# Fitting an antibody to a bacterial nucleotidyltransferase domain

A tryptophan, the largest of the amino acids, sat on a helix at the heart of this binding site. Charged and polar residues surrounded it, with a second helix and a short strand nearby. The target was a bacterial nucleotidyltransferase domain-containing protein, and the binder was an antibody Fv.

Target sequence: MLSETDQQIVNRFKGLLHEQGVPVEDLIVFGSRARGDAETDSDLDILIVVSRKDKEVVRIVDHCAWEIGFNESIIIQPVVMTHQQAYESPERVSLLMQAVREEGVHV

Starting heavy and light variable domains: VH: EVKLEESGGGLVQPGGSMKLSCATSGFDFRTARIDWVRQSPEKGLEWVAEILNFPKNPATYYAESVKGRFTISRDDSKRRVYLQMNTLRAEDTGIYYCTGTHHGGQYPEYWGQGTLVTVSA VL: DVVMTQTPLSLPVSLGNQASISCRSSQSLLRSDGNTLLHWYLQKPGQSPKLLIYKASNRASGVPDRFSGSGSGTDFTLKISRVEAEDLGVYFCSQSNYGRLTFGSGTKLEIK

This is the structural model for those sequences.
Amino acid sequence: MLSETDQQIVNRFKGLLHEQGVPVEDLIVFGSRARGDAETDSDLDILIVVSRKDKEVVRIVDHCAWEIGFNESIIIQPVVMTHQQAYESPERVSLLMQAVREEGVHV
Amino acid sequence: EVKLEESGGGLVQPGGSMKLSCATSGFDFRTARIDWVRQSPEKGLEWVAEILNFPKNPATYYAESVKGRFTISRDDSKRRVYLQMNTLRAEDTGIYYCTGTHHGGQYPEYWGQGTLVTVSA
Amino acid sequence: DVVMTQTPLSLPVSLGNQASISCRSSQSLLRSDGNTLLHWYLQKPGQSPKLLIYKASNRASGVPDRFSGSGSGTDFTLKISRVEAEDLGVYFCSQSNYGRLTFGSGTKLEIK
């Protein structure tokens, strides 16, 4: 479960992505902050599932993560996938997607 | 005091190559965003490329007009950013500035003096 | 891309008089956090652009209070209350919303 602070950070990140026109279908926190065993300096790992992925979408996501991470004094590590990449292609069986399925917190 | 200093410009023929350098000091280079912006009479100020330092792997992005021809890179130990320009065209002529945005900043705060690139037969 | 439109392109002014420069964006530059990501730069002859106003209305360090920025959304104005010789040059508006930098075409402020 996400801490109250992490939930607020994710909410701000989600809001900024939406405002910047990123076609977000789902946001899933994974890794130590999703498990609840994060240390103070642990990265915030977020999978962003989008309906359309091009280089501009990825650039906007990276900018949003860079900016919000500064304000919250953490490193946000975004991973961008389309619905097909996350759920229907070989990436769906990757170690990353296994962690997302097992420990992910949908926001 | 923050400083950015571009170098490496000059005259080059179409199809040629050139590498620009941006020396930086006085800010947290590791986490800052660096952009190349160029200026020409025809197009004014035009964004060219950027490099963000995400933990472990820097992210790089390019204007469509230069994608595939230009490569932005960085050397953290020297606090320098580079722009490798290949397959140069006349429309690439201009003054090239490197710009710096501190981590979390929302606008380019710092500009170098610029270096002139002239692509002419 | 967000298009920035500046008017006028040339602004002759007598020293001591007020100058006013307009900038319009093709999309709103207001974020939900209240920040407006519109900035003004001054480029003096032979120099690089230097930050003058950030986030629509905030003066950069060392900028005299005769410079003021205003506006929100898509329409912005830079005013110089009493033009001095050191203010001459080209003024650019710029936006940094949406992760892409775009710039106006510039307004040349010159002696009448």

Residues are numbered sequentially along each chain, rather than by an antibody scheme. Binder residues are marked heavy or light, and the rest belong to the target. All structures were modeled, so every effect on binding is a prediction rather than a measurement.

At the start, the tryptophan, W66, was surrounded by heavy T31, R33, L52, F54, T101 and H103. Heavy E50 and Y61 met R59, D62 and H63 along the same helix, while the light chain reached L16, E19, Q20, E56, R59 and E67. Each variant was built on the running best and compared with it.

## 1. Heavy E50H/P55Y

Heavy E50H/P55Y, both in CDR-H2, ranked far worse than the starting design. Heavy E50 had formed a salt bridge with R59 and a hydrogen bond to H63, whereas heavy P55 only grazed I75 and Q77. Histidine lacks the negative charge that complemented R59, a plausible cost. The variant could not be placed reliably, however, so its new contacts were unknown.

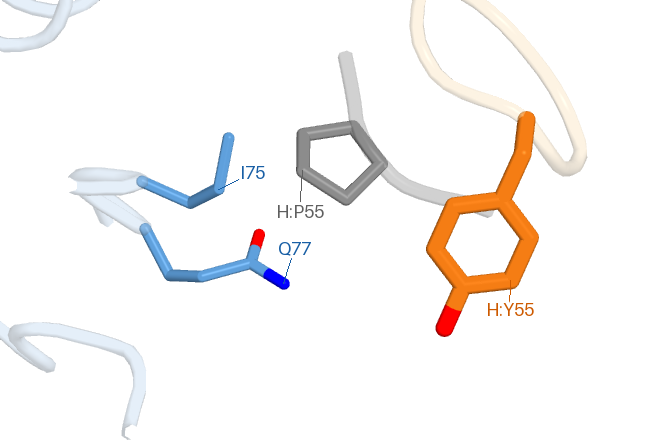
Heavy P55Y overlaid on the earlier pose near I75 and Q77, with the old side chain gray, the new one orange and target residues blue. Each close-up shows one of several predicted models, with close polar atoms joined by dashes; only those that persist from model to model count as bonds in the text.

## 2. Light R31Y/G99D

With light R31Y/G99D, computed binding went down sharply. Light R31 in CDR-L1 had lain against L16 and E19 and formed a salt bridge with E67. Light G99 in CDR-L3 had hydrogen-bonded to R59 through its backbone. No dependable pose emerged, but the pair removed a positive charge and added a negative one, probably a poor match for the nearby target glutamates.

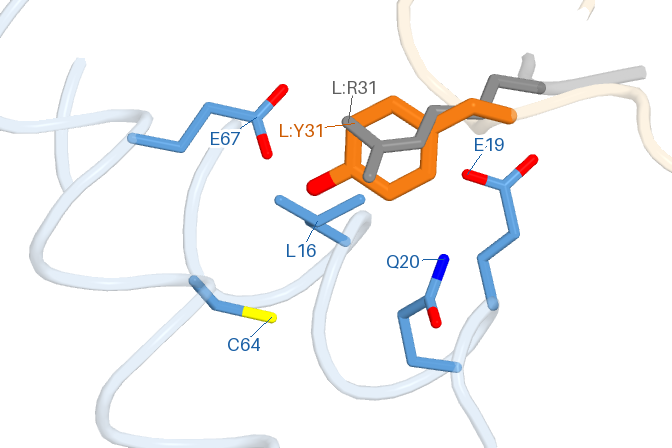
Light R31Y overlaid on the earlier pose, with L16, E19, Q20 and E67.

## 3. Heavy L52I/F54N

The CDR-H2 changes heavy L52I/F54N were predicted to destabilize the complex. Both original side chains had rested on W66, and heavy L52 also touched D62. Isoleucine branches closer to the backbone than leucine, and asparagine replaces an aromatic face with a small polar amide. Either might have loosened the cover over W66, though the pose was too uncertain to tell.

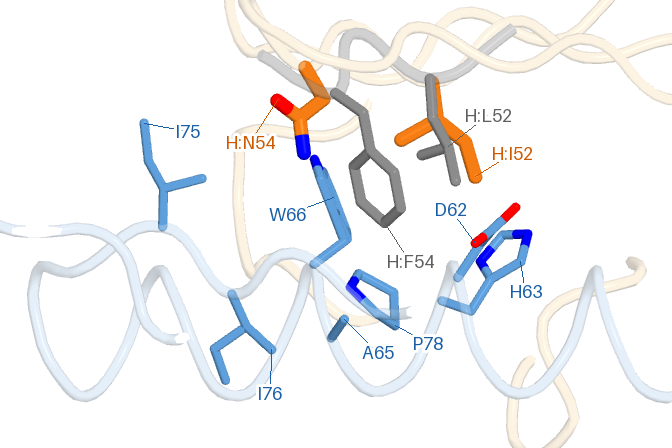
Heavy L52I/F54N beside D62, H63, A65, W66 and I75.

## 4. Heavy K56A/light R100L

Heavy K56A/light R100L ranked about level with the start and was not kept. In CDR-H2, heavy K56 had only brushed Q77, and alanine made no lasting contact. In CDR-L3, light R100 had paired with E56 while sitting near the like-charged R59, and leucine instead packed against R59. Losing an attraction and a repulsion together may have evened out. Elsewhere, heavy E50 lost its packing and light N97 its hydrogen bond to Q20.

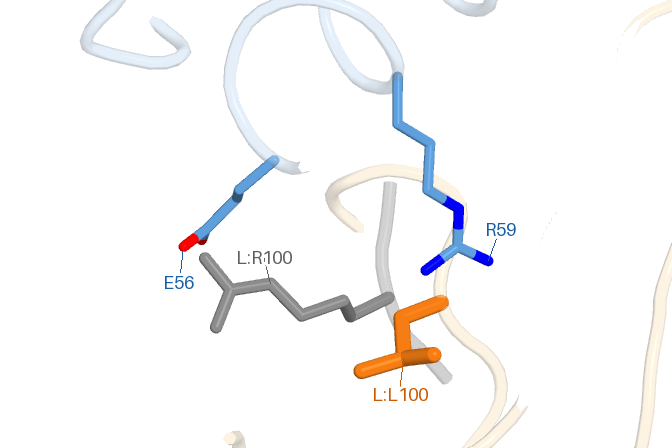
Light R100L with E56 and R59.

## 5. Heavy R33N/light S32L

Computed binding fell for heavy R33N/light S32L. Heavy R33 in CDR-H1 had hydrogen-bonded to H63 and lain across H63 and W66, a span that the shorter asparagine would struggle to cover. Light S32 in CDR-L1 had made a backbone hydrogen bond to E19, and leucine added nonpolar bulk beside that acid. Without a trustworthy pose, both explanations remained tentative.

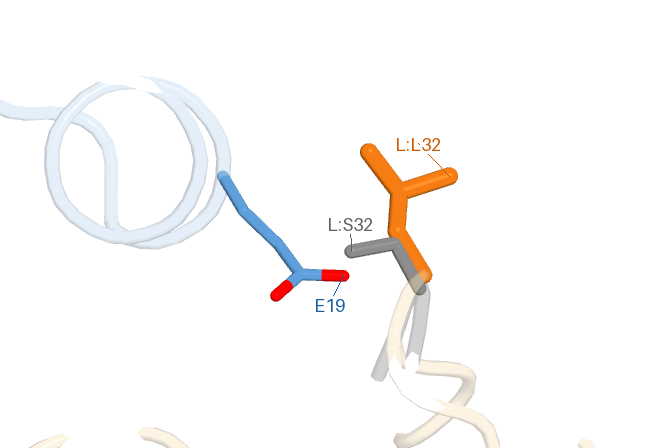
Light S32L overlaid on the earlier pose next to E19.

## 6. Heavy E50F/light Y98S

Heavy E50F/light Y98S was predicted to destabilize the complex severely. Phenylalanine could supply neither the salt bridge to R59 nor the hydrogen bond to H63. Serine in CDR-L3 removed the ring of light Y98, a residue that had packed on Q20 and bonded to it through the backbone. The model gave no clear placement, but a second large loss involving heavy E50 suggested that its acid mattered.

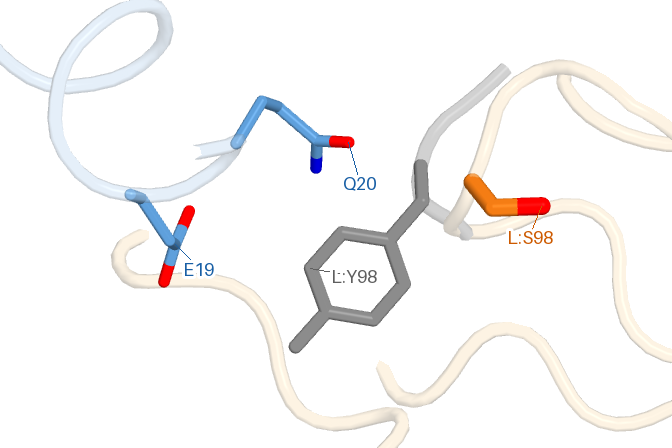
Light Y98S overlaid on the earlier pose near E19 and Q20.

## 7. Heavy L52F/light G99V

Heavy L52F/light G99V ranked better and became the running best. Heavy F52 kept the leucine's contacts with D62 and W66 and extended to H63. Light V99 packed against R59, I60 and H63, where glycine had offered only a backbone hydrogen bond.

Both changes put more nonpolar surface against the same helix, which probably filled space left by the smaller residues. Their separate shares were unknown. The gain came even though heavy R33 lost its hydrogen bond to H63.

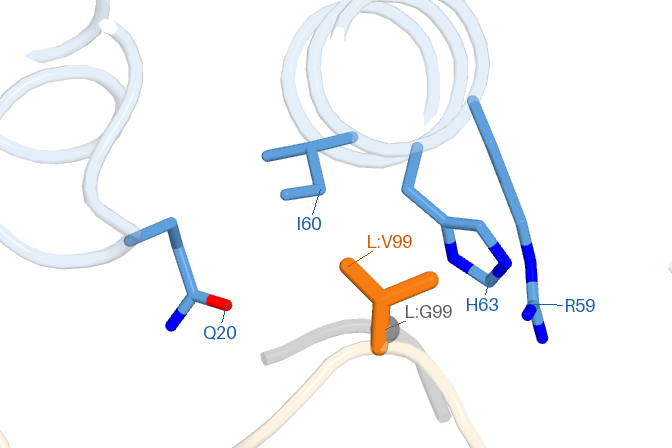
Light G99V with Q20, R59, I60 and H63.

## 8. Heavy E50S/Q106K

Against the new running best, heavy E50S/Q106K sent computed binding steeply down. Serine was uncharged and probably too short to bridge R59 and H63. In CDR-H3, heavy Q106 had hydrogen-bonded to E67. Lysine might in principle pair with that glutamate, but no reliable pose showed it doing so, and any benefit failed to rescue the variant.

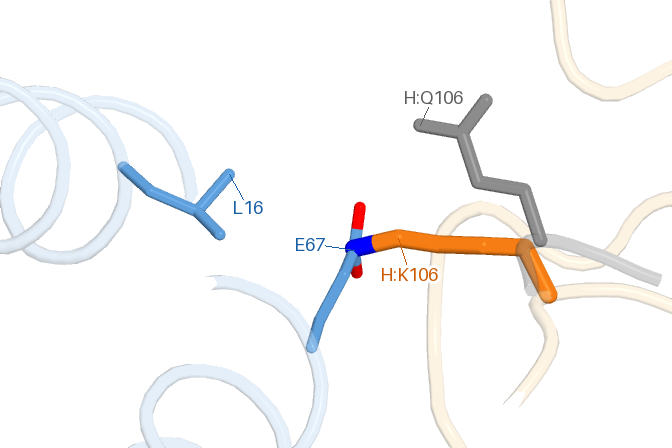
Heavy Q106K overlaid on the earlier pose near L16 and E67.

## 9. Light R31H/R100P

Light R31H/R100P ranked much worse. Histidine, shorter and mostly neutral, was a poor substitute for the arginine that reached E67. Proline removed the salt bridge to E56 and could also have distorted CDR-L3. Since leucine had been tolerated at light 100, the loss of light R31 or the proline's backbone constraint seemed likelier causes than the missing E56 pairing. The binder's position was unresolved.

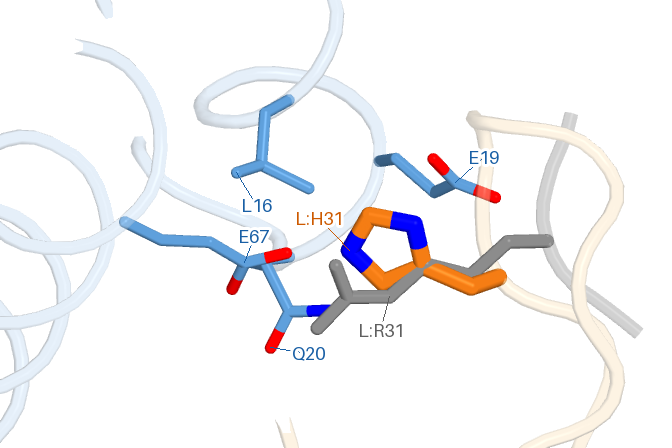
Light R31H overlaid on the earlier pose among L16, E19, Q20 and E67.

## 10. Heavy H102M/light R100Y

Heavy H102M/light R100Y left computed binding essentially unchanged, and the running best stood. Heavy H102 in CDR-H3 had scarcely touched W66, and methionine found no steady partner. Light Y100 packed on R59, giving up both the attraction to E56 and the repulsion from R59. As with leucine, that exchange appeared to be roughly even.

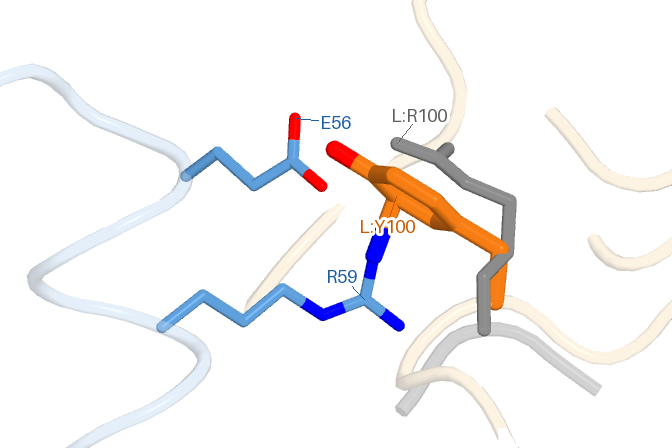
Light R100Y beside E56 and R59.

## 11. Heavy R33V/E50F

A large destabilization was predicted for heavy R33V/E50F. Valine shortened the side chain that had lain over H63 and W66, while phenylalanine again removed the acid facing R59 and H63. No credible pose was found. Histidine, serine and phenylalanine at heavy 50 had all accompanied large losses, which argued for glutamate, although none was tested alone.

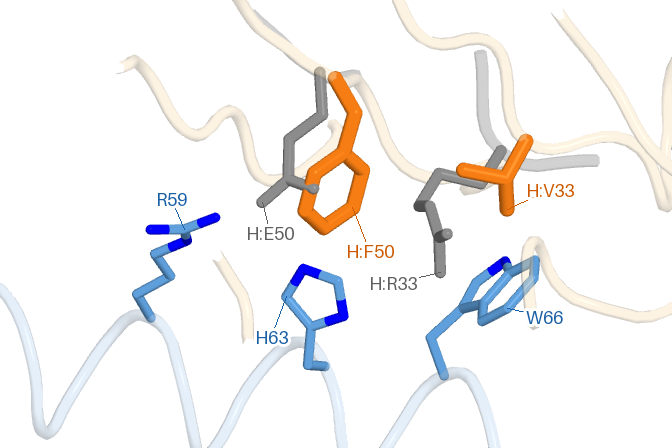
Heavy R33V/E50F overlaid on the earlier pose, with R59, H63 and W66.

## 12. Heavy Q106E/light R31Y

Heavy Q106E/light R31Y also ranked far worse. Both original residues had engaged E67, heavy Q106 by a hydrogen bond and light R31 by a salt bridge. The changes removed the positive partner and introduced a negative neighbor. Repulsion from E67 was a reasonable inference, though there was no settled pose to confirm it.

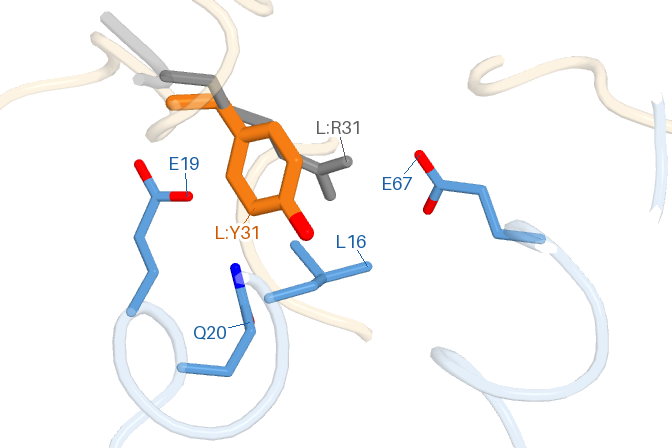
Light R31Y overlaid on the earlier pose beside L16, E19, Q20 and E67.

## 13. Heavy G104P/Q106T

Computed binding went up greatly with heavy G104P/Q106T, which became the running best. Heavy G104 had only skimmed W66, E67 and F70, whereas proline packed against N71. Heavy T106 gave up the hydrogen bond to E67 and made no steady contact. Heavy F54 gained packing on P78, while heavy H103 lost its hold on W66 and heavy R33 its packing on H63.

The contacts alone did not explain so large a gain. Proline and the branched threonine both restrict the backbone, so together they may have favored a better-fitting shape of CDR-H3.

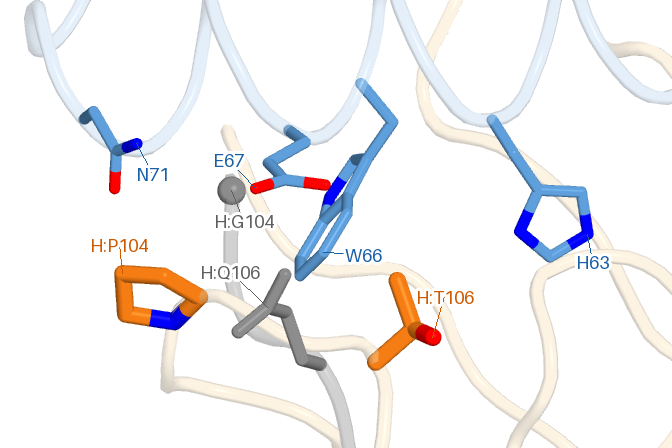
Heavy G104P/Q106T with H63, W66, E67 and N71, the old binder overlaid on the new pose.

## 14. Heavy T101I/H103Y

Heavy T101I/H103Y, both in CDR-H3, ranked about the same and was set aside. Isoleucine lost the threonine's packing on W66, and tyrosine merely brushed F70, as histidine had. Heavy T106 picked up contact with E67, while light V99 lost its backbone bond to R59. The larger side chains apparently found no useful new surface.

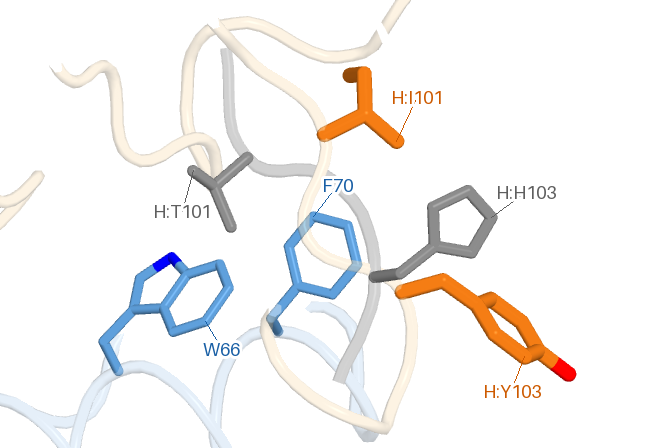
Heavy T101I/H103Y near W66 and F70.

## 15. Heavy P104G/light Y98G

Heavy P104G/light Y98G was predicted neither to stabilize nor to destabilize the complex appreciably, so the running best stayed. Glycine at heavy 104 reduced the N71 packing to a light touch. Light Y98 already lacked a steady contact, as did its replacement.

New interactions may have compensated, including a salt bridge from heavy K56 to D45 and a backbone bond from light V99 to H63. Proline was thus dispensable in this setting, a caution against crediting it alone for the earlier gain.

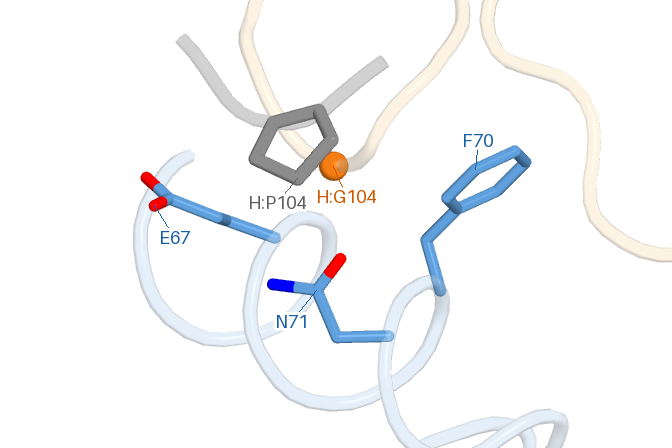
Heavy P104G with E67, F70 and N71.

## 16. Heavy K56P/light V99G

For heavy K56P/light V99G, computed binding dropped a long way. Heavy P56 grazed Q77 just as lysine had. Light G99 kept the backbone bond to R59 but lost the valine's packing on R59 and I60, and heavy R33 came near the like-charged R59. Alanine had been tolerated at heavy 56, so the missing valine was a likely cause, although a second consecutive proline might also have strained CDR-H2.

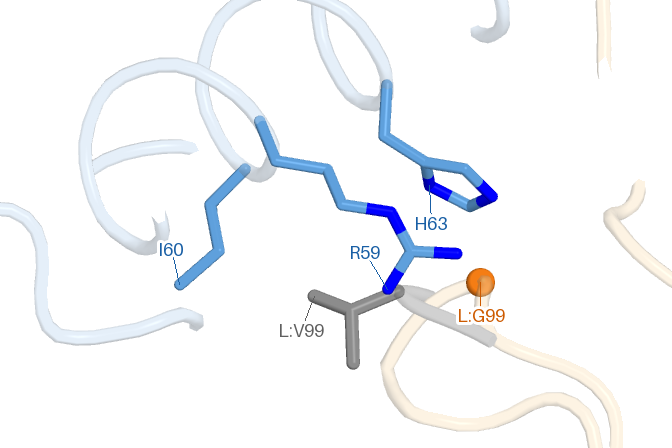
Light V99G beside R59, I60 and H63.

## 17. Heavy F52L/P104G

Heavy F52L/P104G ranked far below the running best. Leucine retained W66 but lost D62 and H63, and glycine again gave up the N71 packing. Heavy F54 traded D62 and A65 for I75, and heavy T31 lost its backbone bond to W66. Because heavy P104G had been tolerated alongside light Y98G, the evidence pointed toward heavy F52, whose ring probably helped seat the neighboring residues.

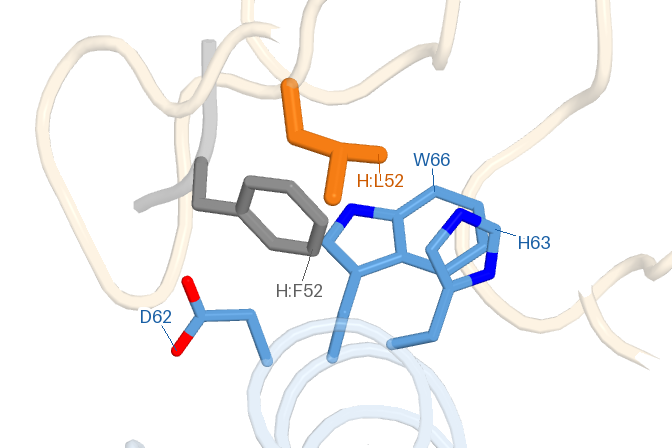
Heavy F52L with D62, H63 and W66.

## 18. Heavy P55L/T106N

The pair heavy P55L/T106N was predicted to destabilize the complex and was not carried forward. Leucine packed on I75 as proline had, and asparagine only grazed H63 and W66. Heavy K56 gained a salt bridge to D45, but heavy P104 lost N71 and light V99 lost its backbone bond to R59. With little direct contact at stake, altered loop shapes were a possible explanation.

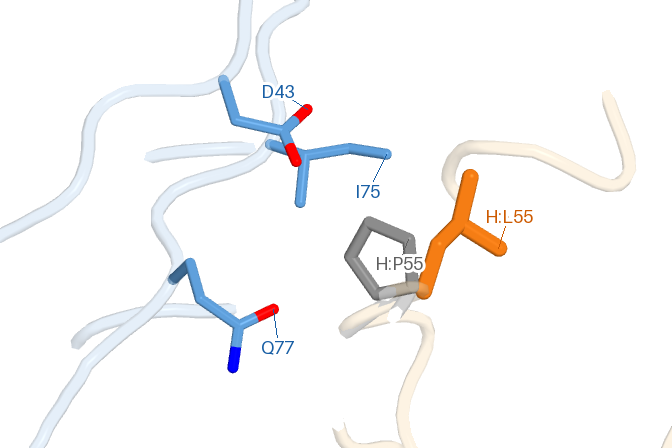
Heavy P55L near D43, I75 and Q77.

## What the target wanted from a binder

The best design was variant 13, carrying heavy L52F/G104P/Q106T and light G99V. It ranked far better than the start, and its predicted interface was moderately confident.

Final sequences: VH: EVKLEESGGGLVQPGGSMKLSCATSGFDFRTARIDWVRQSPEKGLEWVAEIFNFPKNPATYYAESVKGRFTISRDDSKRRVYLQMNTLRAEDTGIYYCTGTHHPGTYPEYWGQGTLVTVSA VL: DVVMTQTPLSLPVSLGNQASISCRSSQSLLRSDGNTLLHWYLQKPGQSPKLLIYKASNRASGVPDRFSGSGSGTDFTLKISRVEAEDLGVYFCSQSNYVRLTFGSGTKLEIK

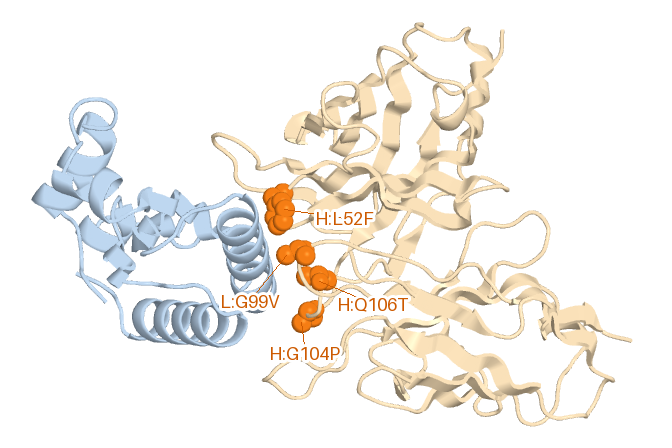
The whole final complex, with the target pale blue, the binder pale orange and side chains that differ from the start as orange spheres.

The predictions favored close nonpolar packing along the helix bearing W66. That meant an aromatic ring at heavy 52 over D62, H63 and W66, and a small branched side chain at light 99 against R59 and I60. Heavy F54 extended the packing to A65 and P78, while heavy T31, R33 and T101 flanked W66.

They also favored matched polar partners: glutamate at heavy 50 for R59 and H63, and arginine at light 31 for E67. Heavy Y61 supplied a hydrogen bond to D62, though it was never varied. In CDR-H3, proline at heavy 104 with threonine at heavy 106 was favored, perhaps for loop shape more than direct contact. Light 100 accepted leucine or tyrosine, and extra bulk at heavy 101 and 103 brought no gain.

Because all changes came in pairs, these preferences were inferences. The predictions argued against replacing heavy E50 or light R31, shrinking heavy R33, F52, F54 or light V99, and placing an acid near E67.